# Nanobody design against a Cytophagia DUF2007 protein

The target is a DUF2007 domain-containing protein from Cytophagia; the sequence shown may be just one domain of it.

Target sequence: MEDWKIIGQSRTGIDLEVQKGLLEEIHQIPAVVVNKKFSAYDLGSWELYVHKDDFERADLILNKQ

The binder is a 119-residue nanobody (VHH), numbered sequentially along its chain rather than by an antibody scheme.

Starting design: QVQLVESGGGLVQAGGSLRLSCTASGRTFGIGFMAWFRQAPGKEREFLATVDLDVGGTYYMDSVKGRFTISRDKGKNTVYLQMDSLKPEDTAVYYCTAYQKGYGGTFYWGQGTQVTVSS

Backbone model:
């Protein structure tokens, strides 16, 4: 995903789907949840991405206190 | 840590209403949003609605839009779920959740409150 930055990571997708809904529907920031788990080695996690142009704003909403 | 306490569940007839409440307590600084989920027996947990505690905006899943309303107390970490036009299919354990901001932010869950809608 060129120009898209990871902003969140979780072992479960449900947590990230709520965050995606909040960003998109309340704050009008497009977001994508991607499952990066690999069955072969049980590696990876669920990831949440936003476009680089939205990253600072999304970071304030999700990560800054 | 953050503790979530749900209340307001119970038995109600179809077509009736219930209001659930949930209060976050403990180390609650930085809670950015709170949400409601439910889980019926033998089914996967279902997201219902969320409210952003900073700006007050809300988001609903289509299954409950128009029948359920999430709201919050200003200046408090308390949210409500008003459930109207209840159907037997709404029977489930209802869970409150809260998201505390931070890198790798923390998602907290309540123990749940039972809602039973009889026909």
């Amino acid at each position: 995903m060129e120009d898209w930055k990871i902003i969140g990571q979780s072992r479960t997708g449900i947590d990230l789907e709520v965050q995606k809904g909040l960003l998109e529907e309340i704050h009008q920031i497009p977001a994508v949840v991607v499952n990066k788990k690999f069955s072969a080695y049980d590696l990876g996690s669920w990831e949440l991405y936003v476009h680089k142009d939205d990253f600072e704003r999304a970071d304030l909403i999700l990560n800054k206190q | 840590q953050v503790q979530l306490v749900e209340s307001g569940g119970g038995l109600v007839q179809a077509g009736g209403s219930l209001r659930l409440s949930c209060t976050a307590s403990g180390r609650t600084f930085g809670i950015g949003f709170m949400a409601w989920f439910r889980q019926a027996p033998g089914k996967e947990r279902e997201f219902l609605a969320t409210v952003d505690l900073d700006v007050g905006g809300t988001y609903y899943m289509d299954s409950v839009k128009g029948r359920f309303t999430i709201s919050r107390d200003k200046g408090k970490n308390t949210v409500y779920l008003q459930m109207d036009s209840l159907k037997p299919e709404d029977t489930a354990v209802y869970y409150c959740t809260a998201y505390q901001k931070g890198y790798g932010g923390t998602f907290y869950w309540g123990q749940g409150t039972q809602v039973t809608v009889s026909s």

The site on the target spans a helical face from I14 to H27, the strand I6 to Q9, and the helix and tail from L60 to Q65. All structures and binding outcomes here come from computation, with nothing measured. Each step edits the running best and is compared with it.

## CDR3 at the target's strand and tail

Step 1 is Y103->F, at a CDR3 tyrosine that only grazes the target's N63. The substitution is predicted to enhance affinity and becomes the running best. F103 lies against the target's I6, I7, G8 and Q9, and its backbone hydrogen-bonds to N63. Losing the hydroxyl probably lets the ring settle on this partly hydrophobic strand.

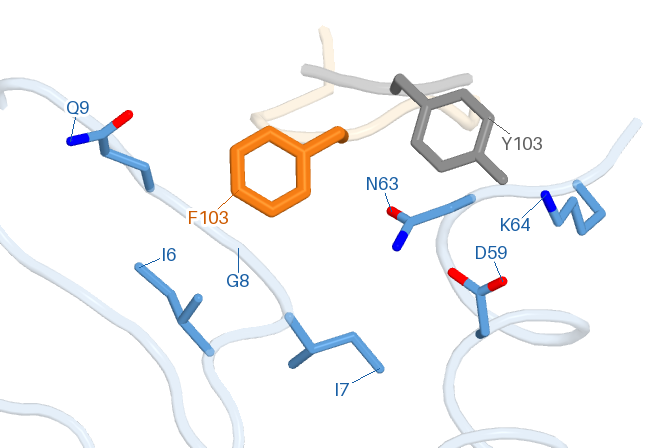
Y103->F near the target's I6 to Q9 and N63, with the old side chain gray, the new one orange and target residues blue. Here and below, any dashes link polar atoms that lie close in one sampled model; the text counts only contacts that most of the models share.

Step 2 is K101->I. This CDR3 lysine rests along the target's L62 to Q65, hydrogen-bonding to the backbone of K64 and, through its own backbone, to Q65. Predicted binding deteriorates sharply. No reliable complex emerges; a branched hydrocarbon presumably cannot replace a long chain ending in a hydrogen-bond donor.

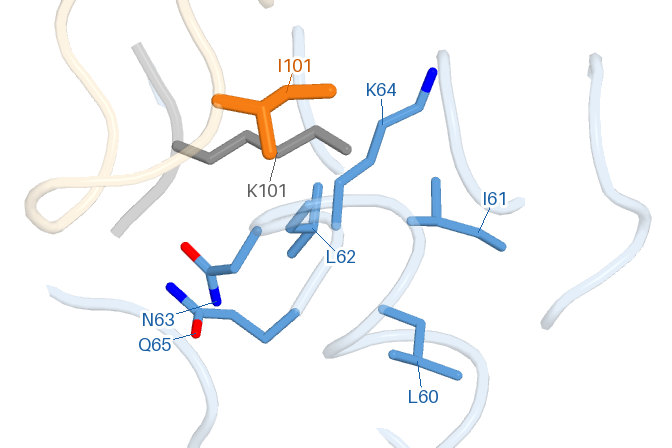
K101->I beside the target's L60 to Q65.

Step 3, K101->V, replaces the same tail-contacting lysine. The mutant should bind far less avidly than the running best. Its placement is also uncertain, and valine, shorter still, likely has the same shortcomings as isoleucine.

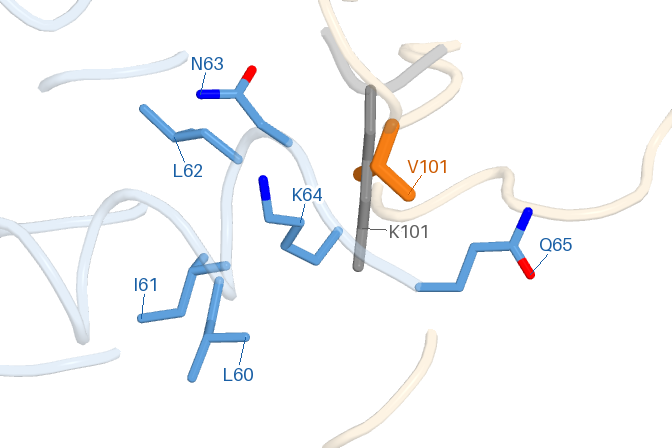
K101->V beside the target's L60 to Q65.

Step 4 is Y99->W, where the CDR3 tyrosine touches the target's Q19 and L62 and hydrogen-bonds to the L62 backbone. The computed takeaway is that binding improves, and the edit is carried forward. W99 keeps the Q19 contact and the hydrogen bond, but no longer packs on L62. The larger ring may fill the space better, though the contacts do not explain the gain.

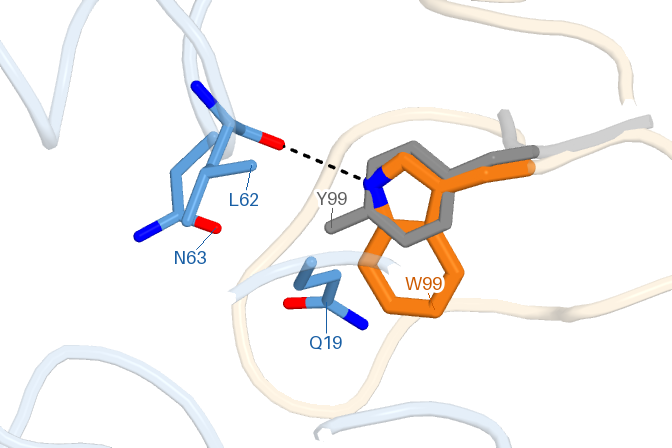
Y99->W with the target's Q19, L62 and N63.

## CDR2 and CDR3 across the helices and tail

Step 5 is D52->L. This CDR2 aspartate sits against the target's I26 and hydrogen-bonds to H27. Once leucine is in the sequence, affinity is expected to be much lower. The model cannot place the binder with confidence. Leucine offers H27 no hydrogen-bond partner and may also crowd the site.

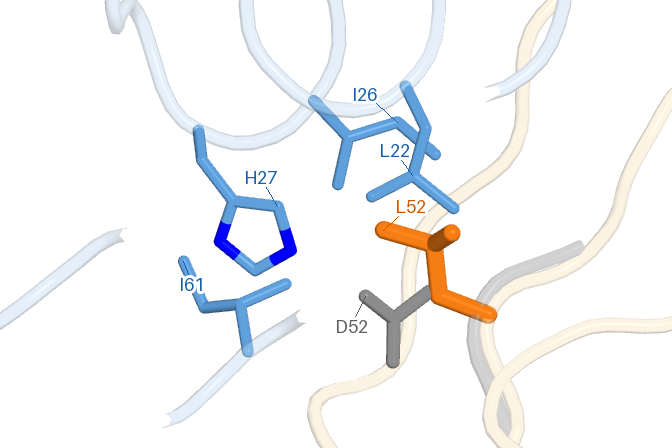
D52->L near the target's L22, I26, H27 and I61.

Step 6 is K101->H, at a lysine now touching the target's L62, N63 and Q65 and still bonded to the K64 backbone. The substitution greatly reduces predicted affinity. No dependable binding mode is found. Histidine can donate a hydrogen bond, but probably lacks lysine's reach and steady positive charge.

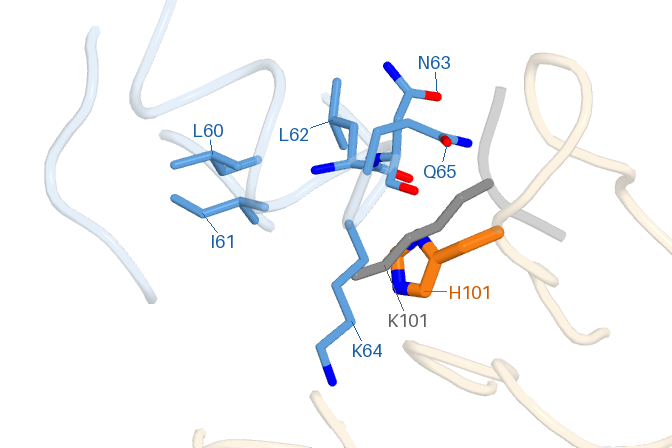
K101->H beside the target's L60 to Q65.

Step 7 is D52->S/F107->L, changing both the partner of the target's H27 and a CDR3 phenylalanine resting on the target's D15. Modelled binding deteriorates. S52 only brushes L22 and I26, with no bond to H27, while L107 still meets D15. The binder's W99 also loses its bond to L62. The missing H27 bond is a plausible cause, but the edits are not separated.

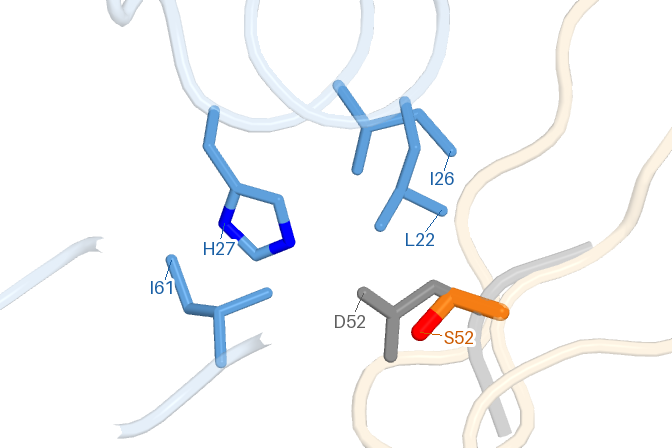
D52->S near the target's L22, I26, H27 and I61.

Step 8 is F107->D, replacing the ring that lies on the target's D15. This mutant should bind less avidly than the running best. D107 puts a negative charge close to D15, and repulsion is the likely cost. Other contacts shift too: the binder's W99 leaves Q19, and K101 trades its bond to the K64 backbone for one to I61.

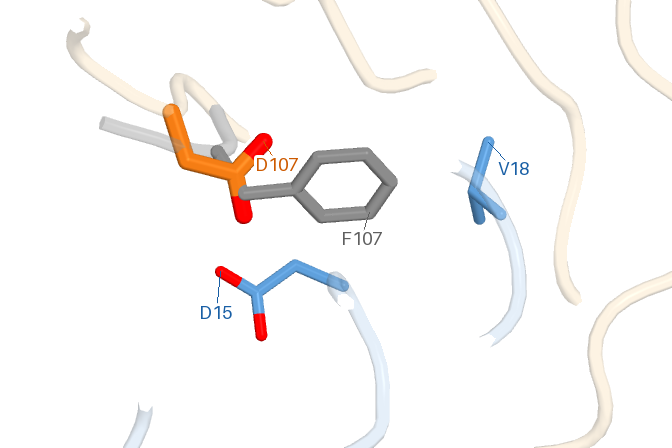
F107->D with the target's D15 and V18.

Step 9 is Y59->R/F107->I. The CDR2 tyrosine covers the target's G21, E25 and I26, and F107 touches D15. The takeaway from the prediction is that binding deteriorates badly. There is no trustworthy complex to inspect. Arginine may fit poorly where a flat ring lay over the helix, but either edit could contribute.

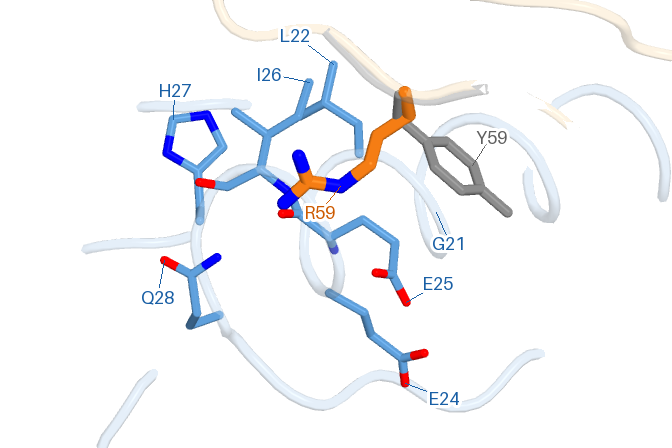
Y59->R near the target's G21, L22 and E24 to Q28.

Step 10 is D52->A, removing the carboxylate from the residue that meets the target's I26 and H27. With alanine in place, predicted affinity is lower. Like serine, it makes only glancing contact with L22 and I26, and the binder's W99 again loses its bond to L62. Leucine, serine and alanine together suggest that aspartate's bond to H27 matters.

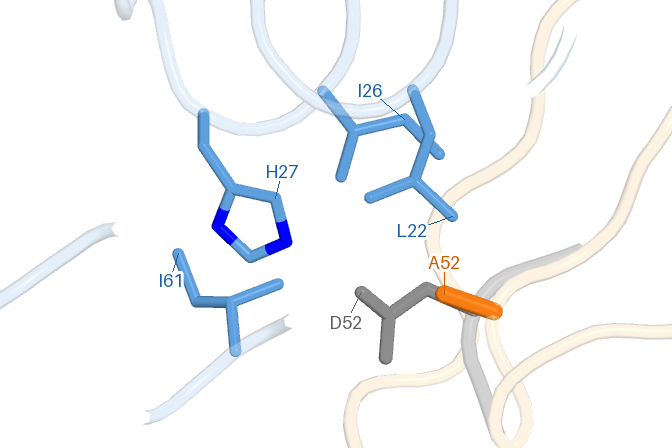
D52->A near the target's L22, I26, H27 and I61.

## CDR1 and CDR3 at the tail and strand

Step 11 is F29->Q, at a CDR1 ring lying against the target's Q65. The substitution is roughly neutral for predicted affinity, so the running best keeps F29. Q29 hardly reaches Q65, suggesting that this peripheral contact contributes little.

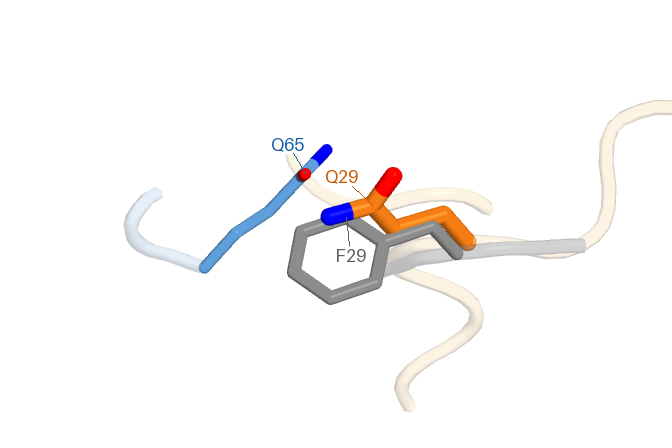
F29->Q with the target's Q65.

Step 12 is K101->Q, at the lysine that lines the target's tail and bonds to the K64 backbone. Computed binding deteriorates severely. Again no convincing complex forms. Glutamine is flexible and polar, so those traits alone appear insufficient; lysine's length, its charge or both probably matter.

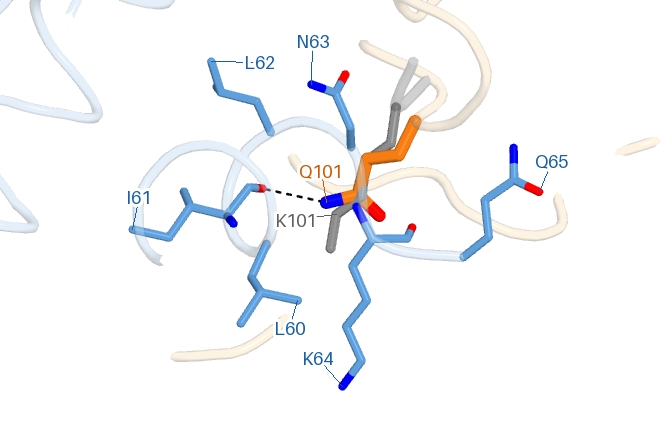
K101->Q beside the target's L60 to Q65.

Step 13 is F103->R, at the ring covering the target's I6 to Q9. The mutant is expected to bind less avidly than the running best. R103 leaves the strand and only skims N63, while the binder's G102 switches its backbone hydrogen bond from L62 to N63. A charged, flexible chain seems a poor stand-in for a nonpolar ring here.

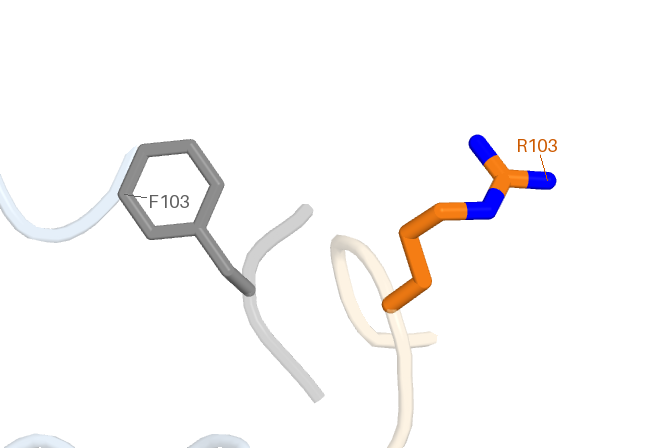
Close-up of the binder's F103->R edit.

## The helical face and the neighboring strand

Step 14 is Y59->H, at the tyrosine over the target's G21, E25 and I26. The modelled takeaway is that binding holds steady, and Y59 stays. H59 covers the same residues, and the binder's D52 gains contact with L22. A smaller flat ring apparently serves about as well.

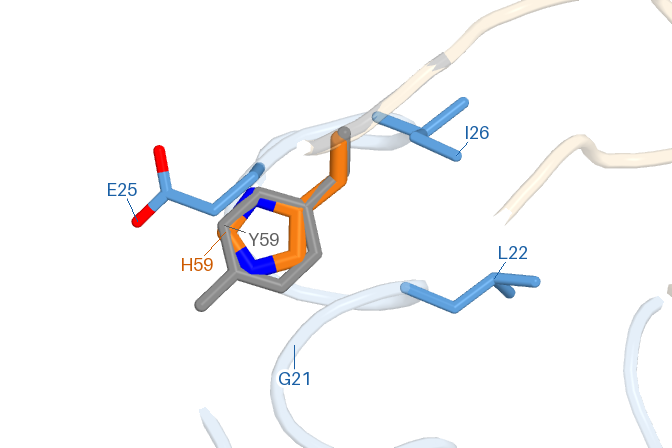
Y59->H with the target's G21, L22, E25 and I26.

Step 15 is G104->D/F107->I. The CDR3 glycine is only just in reach of the target's Q9, and F107 rests on D15. Once both edits are in, affinity is predicted to be higher, and this becomes the running best. D104 remains marginal to Q9, and I107 keeps the D15 contact. The larger changes are elsewhere in the binder: W99 gains D15 and V18 while giving up its L62 bond, F103 forms a backbone-to-backbone hydrogen bond with Q9, and framework F37 leaves I14 and V18.

CDR3 may be seating more snugly, though neither edit can be credited alone. Since I107 is compatible with this gain, R59 becomes the likelier cause of the loss in step 9.

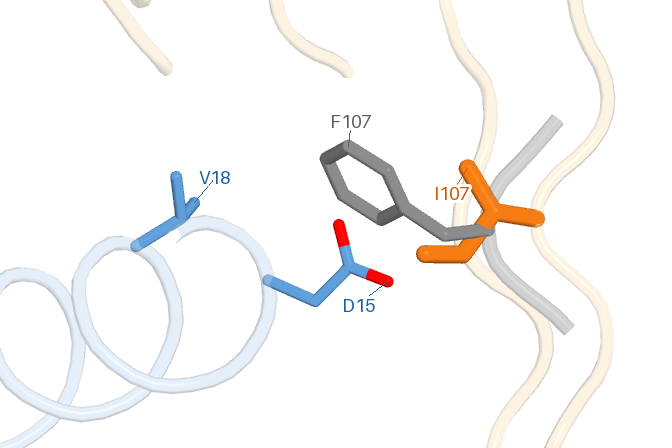
F107->I with the target's D15 and V18.

Step 16 is F103->L, at the ring on the target's I6 to Q9, whose backbone bonds to both Q9 and N63. The substitution strongly reduces predicted affinity. L103 loses the strand and both bonds, barely meeting N63, and the binder's G102 again shifts from L62 to N63. Hydrophobicity alone seems insufficient; the ring's flat shape probably matters.

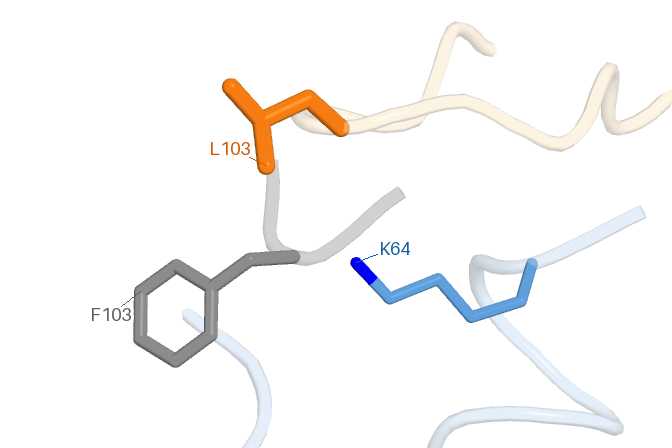
F103->L with the target's K64.

## What this target wants

The overall best is the design from step 15, carrying Y99->W/Y103->F/G104->D/F107->I. It has a confidently modelled interface and is predicted to bind far better than the start.

Final design: QVQLVESGGGLVQAGGSLRLSCTASGRTFGIGFMAWFRQAPGKEREFLATVDLDVGGTYYMDSVKGRFTISRDKGKNTVYLQMDSLKPEDTAVYYCTAWQKGFDGTIYWGQGTQVTVSS

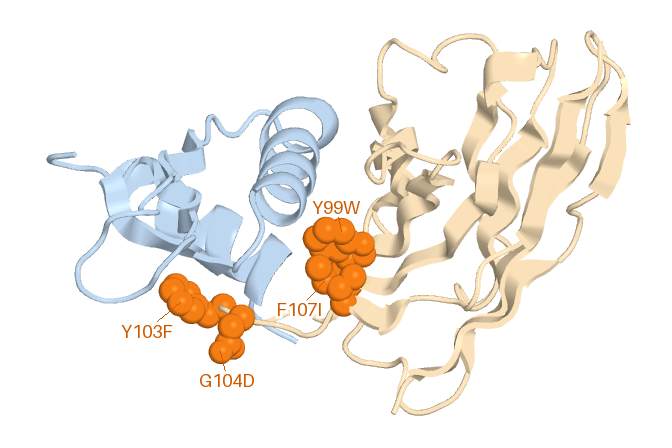
The whole final complex, with the target pale blue, the binder pale orange and side chains that differ from the start as orange spheres.

In CDR3, the predictions favor lysine at 101 along the target's tail, phenylalanine at 103 on the I6 to Q9 strand, and tryptophan at 99 against D15, V18 and Q19. They also favor an uncharged, hydrophobic residue at 107 beside D15, with isoleucine doing best when paired with D104.

In CDR2, they favor aspartate at 52 to hydrogen-bond with the target's H27, and a flat ring, tyrosine or histidine, at 59 over G21, E25 and I26. The binder's F33, F47 and V55 also contact the helical face but are untested, while position 29 tolerates glutamine.

The predictions argue against replacing K101 or D52, against arginine, leucine or the original tyrosine at 103, against a negative charge at 107, and, more tentatively, against arginine at 59.